Engineer: How does a binder grip a surface where small hydrophobic patches lie among charged side chains and exposed loops? That is the problem at this site on a DUF1428 domain-containing protein from Bacillaceae.

The target is: MYTTIYIYRVKRENVESFLDINEKASEIYLANGALEDNTYLADDISGDHGCSGLVDLIDIKDNEVVLFGQTVFRNKSHCEAVMKLVNDDEEINKLFNDMTEIIDLSKVVTASFIKAVN

The starting 90-residue minibinder is: LPMLDFLKYMSKDDEESRELYEQVAALFDEDKVEYDDPVQKAFAKFLKVIEYVYENPEDGFTPEDQQLIFRNALRKFLKFAEKEAALAAQ

Backbone model:
Amino acid sequence: MYTTIYIYRVKRENVESFLDINEKASEIYLANGALEDNTYLADDISGDHGCSGLVDLIDIKDNEVVLFGQTVFRNKSHCEAVMKLVNDDEEINKLFNDMTEIIDLSKVVTASFIKAVN
Amino acid sequence: LPMLDFLKYMSKDDEESRELYEQVAALFDEDKVEYDDPVQKAFAKFLKVIEYVYENPEDGFTPEDQQLIFRNALRKFLKFAEKEAALAAQ
């Protein structure tokens, strides 16, 4: 299994627009073969049990909401095939442009992971 | 259409997949798509998605992965086809 994650910091006034854009983008990823595509609101990011919280690692402004996004693929080759189809999609390109009007991409944290036990 | 036979085979294991297949098959049983083929272009695109899962067994897709990808691709295709039919009827 291969997964890509996203940590977003979104101004409160833009959260509704952000979620709308992400819902539409999710449909395109799933239609092109992604196994899962989910977006979550932050609940407890302050850390516990001796662990650091996300609040300790990224700069979160008082007017910002934190969200977590995750897309899941069977493996890296599957991810590359899906992304090739998604990157050529005209609707996704418009949604990406709309996204850049409401968030700063340089403040989006992203990483990809391979399932360690397989 | 030969690829409709493949889609029919893929759809046999659950009711939602069968319903999606039947809606797709109905579009092509009439053989009269007059709308500058945007529906046929979209179908070809989503068929590639489904075929990838079949043609790459080394990727380790489970039967559940195949069914999920099948349903997700066909749902979006059918939404597009319904939108095109509604626009043409106006």
């Amino acid at each position: 299994m291969y997964t890509t994650i996203y940590i977003y910091r979104v101004k409160r006034e833009n959260v509704e627009s952000f979620l709308d854009i992400n819902e539409k983008a999710s449909e395109i990823y799933l239609a092109n073969g992604a196994l899962e595509d989910n977006t979550y609101l932050a609940d407890d990011i302050s850390g516990d049990h001796g662990c650091s919280g996300l609040v300790d690692l990224i700069d979160i402004k008082d007017n910002e909401v934190v969200l977590f996004g995750q897309t899941v693929f069977r493996n890296k080759s599957h991810c590359e095939a899906v992304m090739k189809l998604v990157n050529d999609d005209e609707e996704i390109n418009k949604l990406f442009n709309d996204m850049t009007e409401i968030i700063d991409l340089s403040k989006v944290v992203t990483a990809s992971f391979i399932k360690a036990v397989n | 259409l030969p690829m409709l036979d493949f889609l029919k085979y893929m759809s046999k294991d659950d009711e939602e997949s069968r319903e999606l297949y039947e809606q797709v098959a109905a579009l092509f049983d009439e053989d009269k798509v007059e709308y500058d083929d945007p529906v046929q272009k979209a179908f070809a695109k989503f068929l590639k998605v489904i075929e990838y899962v079949y043609e790459n067994p080394e990727d380790g897709f489970t039967p559940e992965d195949q069914q999920l990808i099948f349903r997700n691709a066909l749902r979006k295709f059918l939404k597009f086809a319904e939108k095109e039919a509604a626009l043409a009827a106006q």

Analyst: Every structure here is modelled, and every verdict on binding is a prediction from the modelled interface, not a measurement. Each variant is compared with the parent sequence, the best design so far, and mutations are always in the binder.

Engineer: Take Phe61Tyr with Asp65Glu. Loop residue Phe61 rests against target Arg74 and His78, while Asp65, in helix 4, touches Leu35 and pairs with Arg74.

Analyst: Predicted binding is far weaker, with no reliable pose. The added hydroxyl may fit poorly, but neither mutation is isolated.

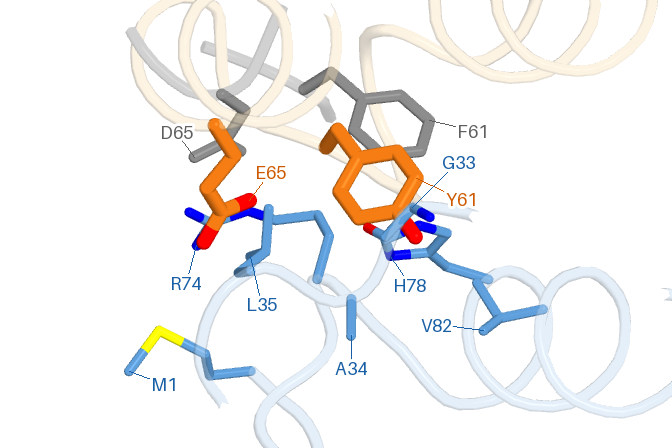
Phe61Tyr and Asp65Glu overlaid on the parent pose, with old side chains gray, new ones orange and target residues, including Leu35 and Arg74, blue. Each close-up shows one of several predicted models, with close polar atoms joined by dashes; the text follows the consensus of the predictions, so the two can differ.

Engineer: What about Phe61His and Asp65Asn, plus Val49Tyr and Ala73Val? Val49 contacts target Asn32, and Ala73 grazes Ala31.

Analyst: Computed binding drops sharply, and placement is uncertain. Neutralizing the partner of target Arg74 could contribute.

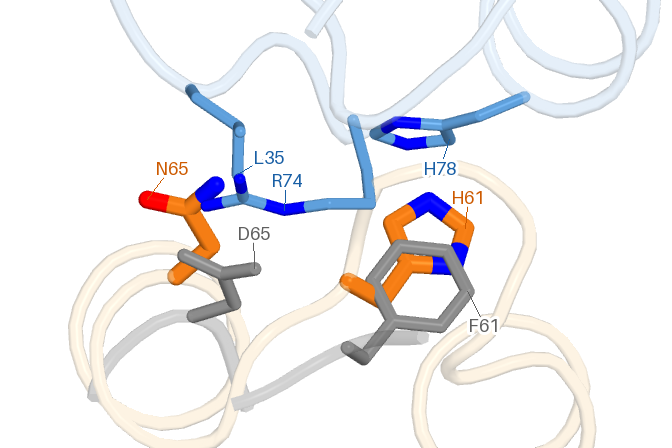
Asp65Asn and Phe61His overlaid near target Leu35, Arg74 and His78.

Engineer: And Val49Tyr alone, where helix 3 meets target Asn32?

Analyst: It is predicted to bind far worse. No dependable pose emerges, possibly because a ring overfills the space that valine occupies.

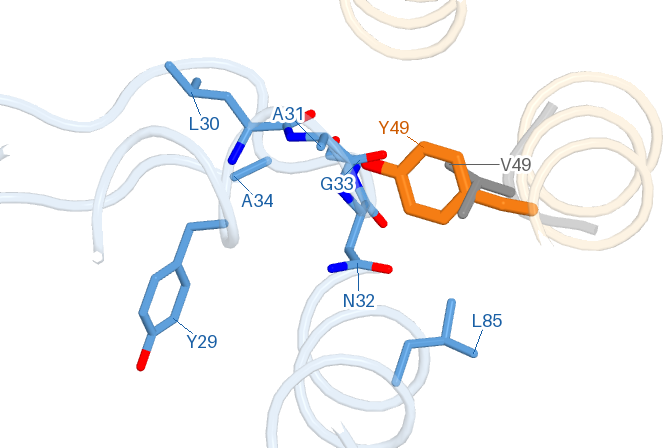
Val49Tyr overlaid near target Asn32.

Engineer: Consider Phe46Tyr, Asp59Thr, Leu68Tyr and Asn72Val. The originals contact target Ala31, Asn75, Leu35 and Leu30, respectively.

Analyst: The set is computed to be strongly unfavorable. With four changes and no trustworthy pose, the cause stays open.

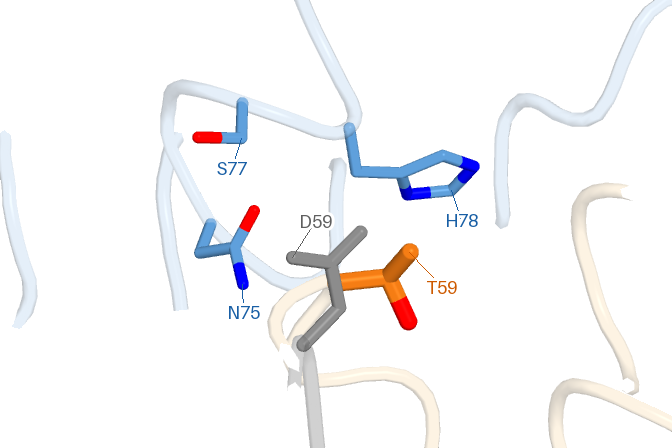
Asp59Thr overlaid near target Asn75, Ser77 and His78.

Engineer: How about Tyr52Phe, Asp65Thr, Asn72Asp and Ala73Gly? Tyr52 lies against target His78 and Ala81, and the others face Leu35, Arg74, Leu30 and Ala31.

Analyst: Predicted binding is much weaker, and docking is unresolved. Threonine cannot keep the salt bridge, and glycine may loosen helix 4.

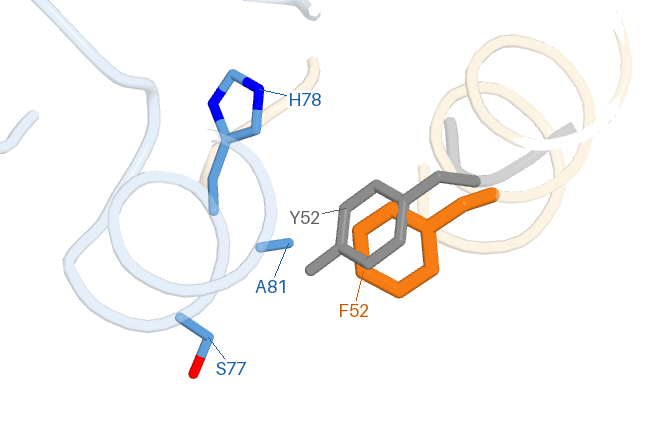
Tyr52Phe overlaid near target Ser77, His78 and Ala81.

Engineer: What does Ala73Tyr do at that glancing contact with target Ala31?

Analyst: It is predicted to be very harmful. The ring still only brushes Ala31. Binder Tyr52 gains hydrogen bonds to the target backbone, but binder Phe46 loses its packing and Lys76 its bridge to target Glu27. The bulk seems to disturb neighbors without adding useful contact.

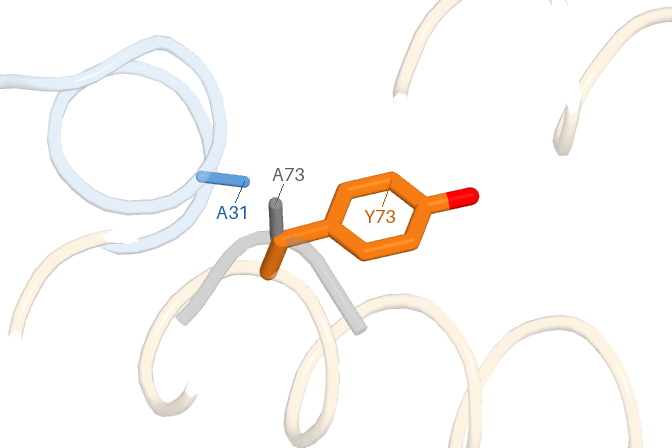
Ala73Tyr beside target Ala31.

Engineer: Take Asp5Lys, Tyr21Phe, Ala73Arg and Lys76Tyr. The first two positions lack steady target contacts, Ala73 skims target Ala31, and Lys76 touches Ala31 and bridges to Glu27 and Glu91.

Analyst: Computed binding goes far down. Arg73 hydrogen-bonds to target Ala31 and Asn32, and Tyr76 meets Ile28 and Ala31, but binder Lys45 and Phe46 lose their contacts. No single mutation can be blamed.

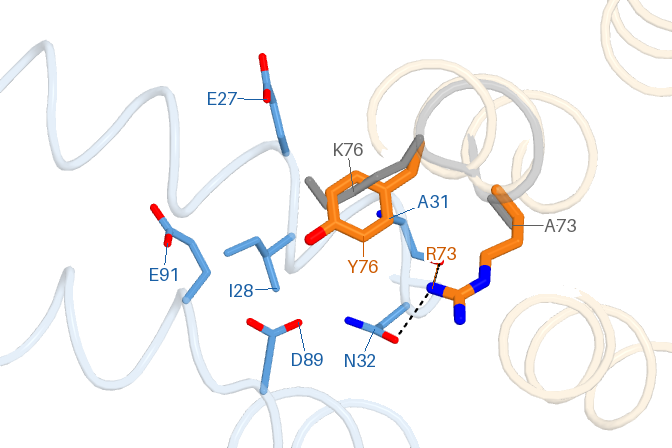
Lys76Tyr and Ala73Arg near target Glu27, Ile28, Ala31 and Asn32.

Engineer: And Ser11Ala in helix 1 with Ala81Leu in helix 4? Neither original steadily touches the target.

Analyst: This variant is predicted to bind better and becomes the parent sequence. Both positions stay off the interface, yet binder Lys48 gains contact with target Leu85, and Tyr52 bonds to the backbone of target Ser77. Binder Phe46 loses its packing, while Lys45 and Lys76 lose bridges to target Asp89 and Glu27. The benefit may come indirectly, through how the helices settle.

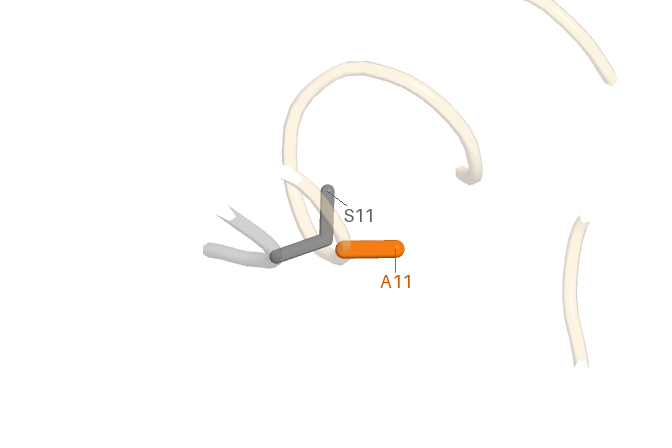
Ser11Ala, with no target residue close enough to draw.

Engineer: What of Gly60Glu, Asp65Met, Ile69Tyr and Asn72Leu? Gly60 skims target Arg74, Asp65 pairs with it, Ile69 covers Gly33 and Leu35, and Asn72 meets Leu30.

Analyst: Predicted binding is far weaker, without a credible pose. Crowding and a missing salt bridge are plausible causes.

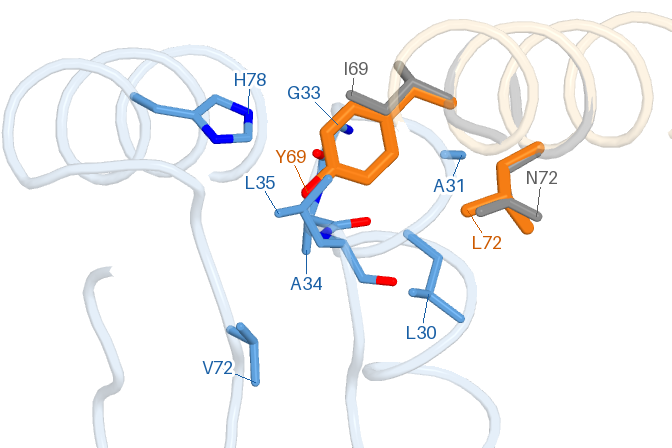
Ile69Tyr and Asn72Leu overlaid near target Leu30, Gly33 and Leu35.

Engineer: Tyr52Asn? The tyrosine now bonds to the backbone of target Ser77 and His78 while lying against His78 and Ala81.

Analyst: It is computed to be highly unfavorable. Asn52 merely grazes target Leu85. It probably lacks both the ring's surface and the reach to make those bonds.

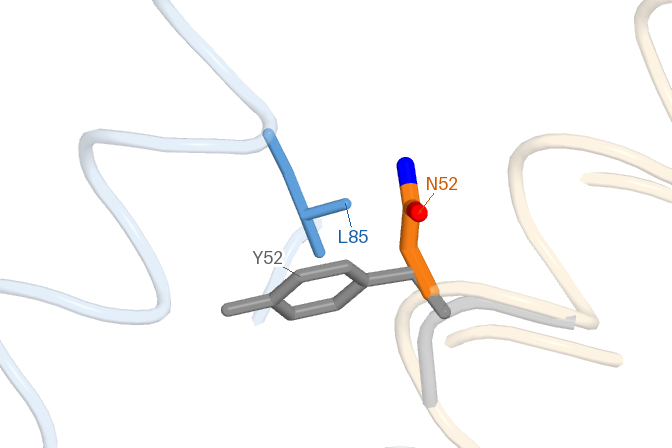
Tyr52Asn near target Leu85, with the old binder laid onto the new pose.

Engineer: How does Asn72Arg fare, where asparagine touches target Leu30?

Analyst: It is predicted to bind worse. Arginine keeps that contact and bonds to the backbone of target Ala34 and Leu35. However, binder Leu68 leaves Leu35, and Asp59 loses part of its hold on target Asn75. The new bonds apparently fail to repay those losses.

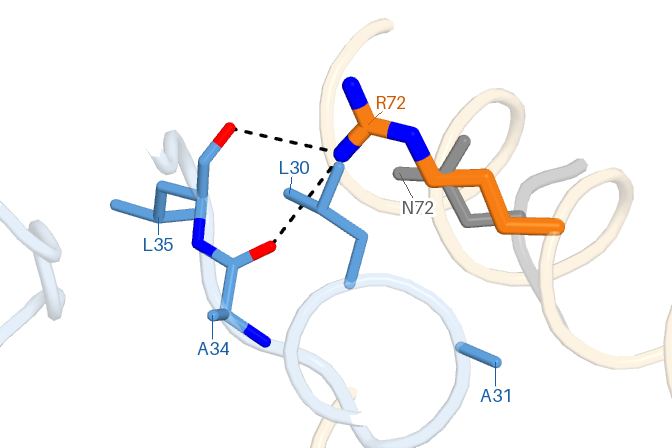
Asn72Arg near target Leu30, Ala34 and Leu35.

Engineer: And Lys76Tyr alone? In this parent sequence, the lysine simply rests on target Ala31.

Analyst: Computed binding goes up, and the mutation is carried forward. Tyrosine covers target Ile28 and Ala31 and hydrogen-bonds to Asp89. A ring with a polar tip likely suits this hydrophobic patch with its acidic rim. Its earlier poor showing may reflect the accompanying mutations or the different parent.

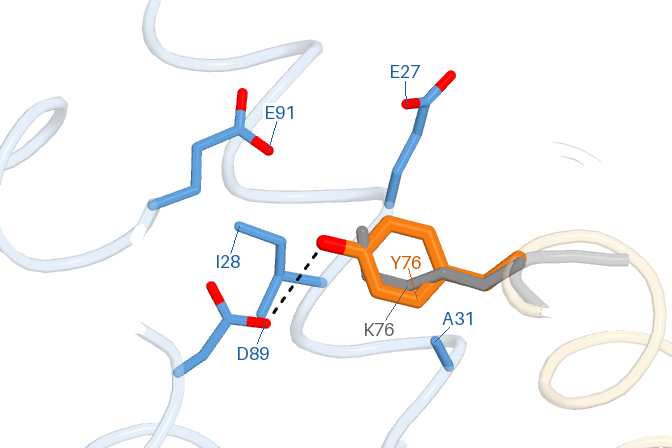
Lys76Tyr near target Ile28, Ala31 and Asp89.

Engineer: Consider Asp65Glu with Ala73Arg. Asp65 still contacts target Leu35 and Arg74, and Ala73 hardly reaches Ala31.

Analyst: Predicted binding is essentially unchanged, so the parent sequence stays. Glu65 preserves both contacts, while Arg73 lies on target Ala31 and bonds to Asn32. Binder Asp59 loses a backbone hydrogen bond to target Asn75, perhaps offsetting the gains.

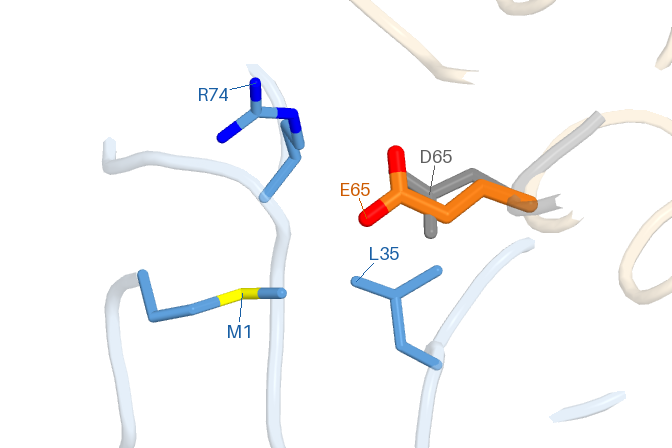
Asp65Glu near target Met1, Leu35 and Arg74.

Engineer: What about Tyr52Ile, Leu68Phe, Asn72Asp and Ala73Ser? Tyr52 holds target Ser77, His78 and Ala81, and the others meet Leu35, Leu30 and, faintly, Ala31.

Analyst: Computed binding falls steeply, and the binder shifts. Ile52 sits on target Ala81 and Leu85, Phe68 spreads across Met1, Leu35 and Arg74, Asp72 moves to Leu35, and Ser73 has no steady partner. Losing the tyrosine's hydrogen bonds may contribute.

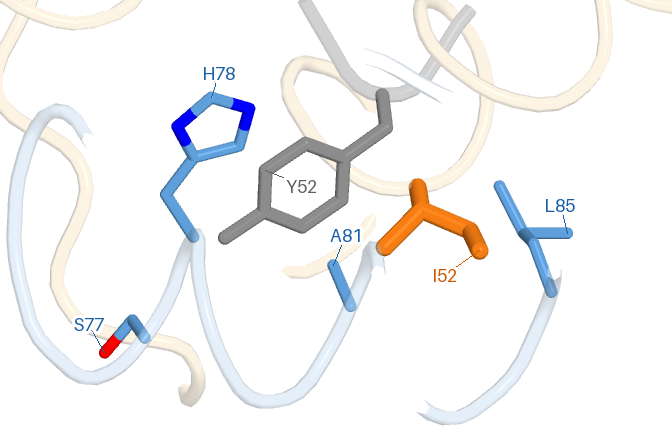
Tyr52Ile near target Ser77, His78, Ala81 and Leu85.

Engineer: Take Val49Gly, Asp65Trp, Leu68Trp and Tyr76Arg. Val49 meets target Asn32, Asp65 and Leu68 share Leu35, and Tyr76 spans Ile28, Ala31 and Asp89.

Analyst: Together they are predicted to be very harmful, leaving no convincing pose. Two tryptophans may crowd one patch while the other changes strip packing elsewhere.

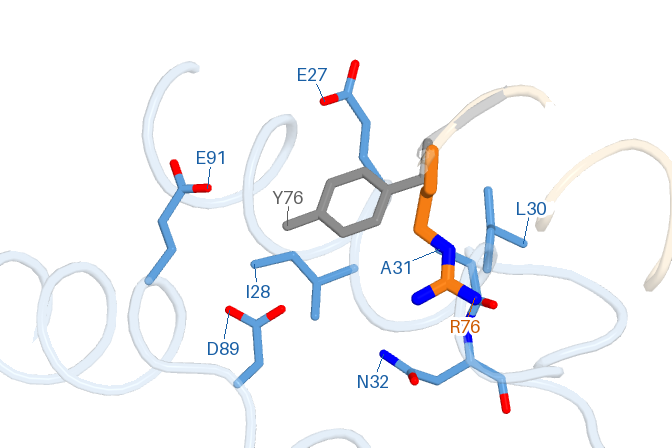
Tyr76Arg overlaid near target Ile28, Ala31 and Asp89.

Engineer: And Phe61Tyr with Asp65Pro, replacing two residues that contact target Arg74?

Analyst: The pair is predicted to bind far worse, with uncertain placement. Proline removes the charge and may distort the helix, though Tyr61 is also suspect.

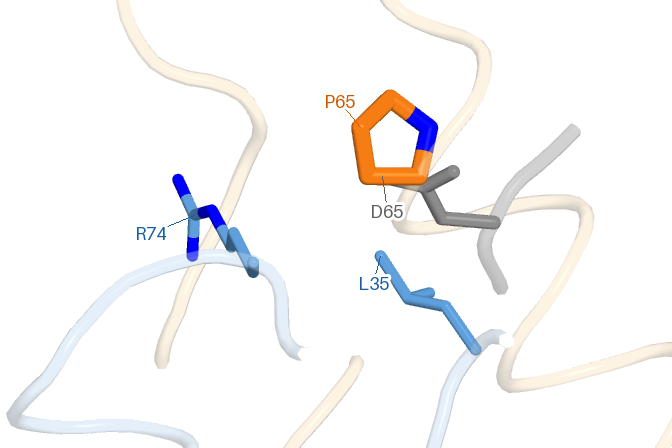
Asp65Pro near target Leu35 and Arg74.

Engineer: How about Val49Met, Asp65Arg, Ile69Glu and Asn72Met, whose originals contact target Asn32, Arg74, Leu35 and Leu30, respectively?

Analyst: Predicted binding is much weaker, with no settled pose. Arg65 could repel target Arg74, and Glu69 could bury a charge against Leu35.

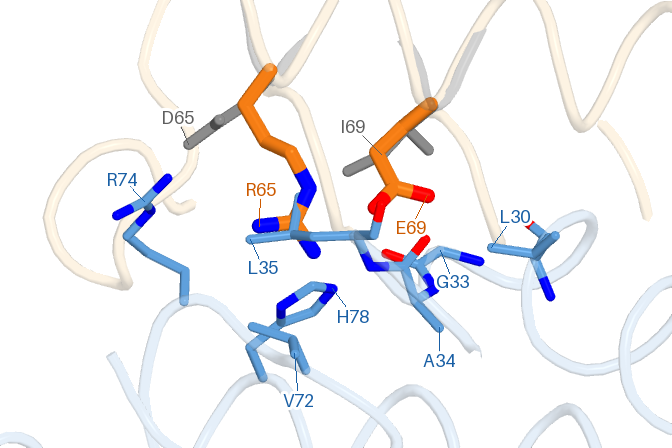
Asp65Arg and Ile69Glu overlaid near target Gly33, Leu35 and Arg74.

Engineer: Asp59Lys? This loop aspartate hydrogen-bonds to target Asn75 through both backbone and side chain.

Analyst: It is computed to be unfavorable. Lys59 keeps the backbone bond and reaches target Ser77, but binder Tyr52 loses its Ser77 bond and His78 packing, and Tyr76 loses its bond to target Asp89. The cost probably lies in unsettling those tyrosines.

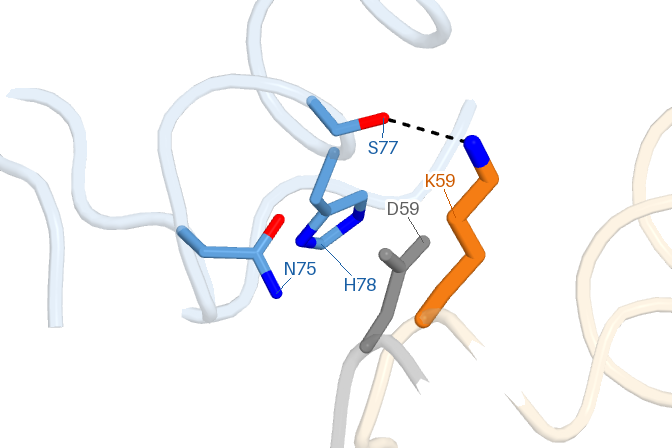
Asp59Lys near target Asn75, Ser77 and His78.

Engineer: Consider Val53Ala, Asp59Arg, Asp65Glu and Ala73Arg. Val53 has no steady partner, Asp59 holds target Asn75, Asp65 meets Leu35 and Arg74, and Ala73 brushes Ala31.

Analyst: Predicted binding is stronger, and all four are kept. Glu65 retains its contacts, and Arg73 engages target Ala31 and Asn32. Ala53 stays off the interface, Arg59 only skims target Arg74 and Asn75, and binder Lys48 leaves target Leu85. Since Asp65Glu with Ala73Arg is about neutral, the difference appears to involve Val53Ala, Asp59Arg or both, though the contacts do not explain how.

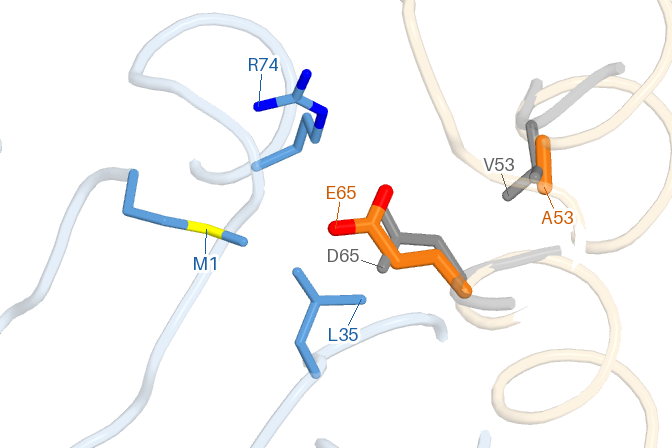
Asp65Glu and Val53Ala, with target Met1, Leu35 and Arg74.

Engineer: Which design is best overall?

Analyst: That variant, which has a confidently modelled interface and is predicted to bind far better than the start. It carries Ser11Ala, Val53Ala, Asp59Arg, Asp65Glu, Ala73Arg, Lys76Tyr and Ala81Leu.

Its sequence is: LPMLDFLKYMAKDDEESRELYEQVAALFDEDKVEYDDPVQKAFAKFLKVIEYAYENPERGFTPEEQQLIFRNRLRYFLKFLEKEAALAAQ

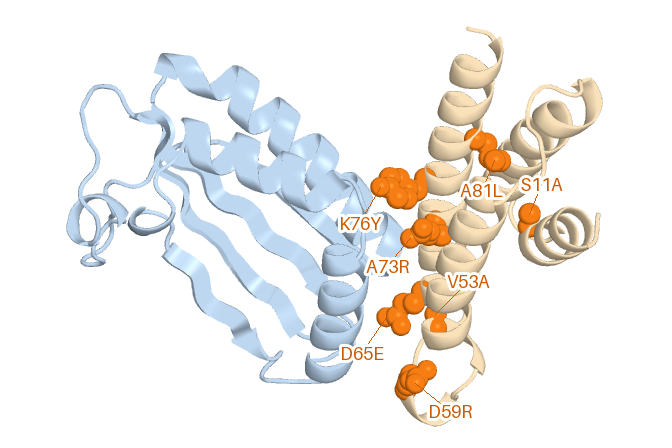
The final complex, with the target pale blue, the binder pale orange and side chains that differ from the start as orange spheres.

Engineer: So what does this target want from a binder?

Analyst: The predictions favor two tyrosines that combine packing with hydrogen bonding: binder Tyr52 against target Ser77, His78 and Ala81, and binder Tyr76 against target Ile28, Ala31 and Asp89. They also favor compact valine over tyrosine at binder position 49, beside target Asn32. Single mutations support all three choices.

Less directly, they favor an acid at binder position 65 for target Arg74, with Phe61 alongside, and aliphatic Leu68 and Ile69 over target Leu35. Binder position 72 does better with asparagine than arginine, while position 73 accepts arginine reaching target Asn32 in some combinations.

They argue against tyrosine at binder position 49 or 73, removing the ring at 52 or the negative charge at 65, and adding hydrogen bonds at the expense of existing packing.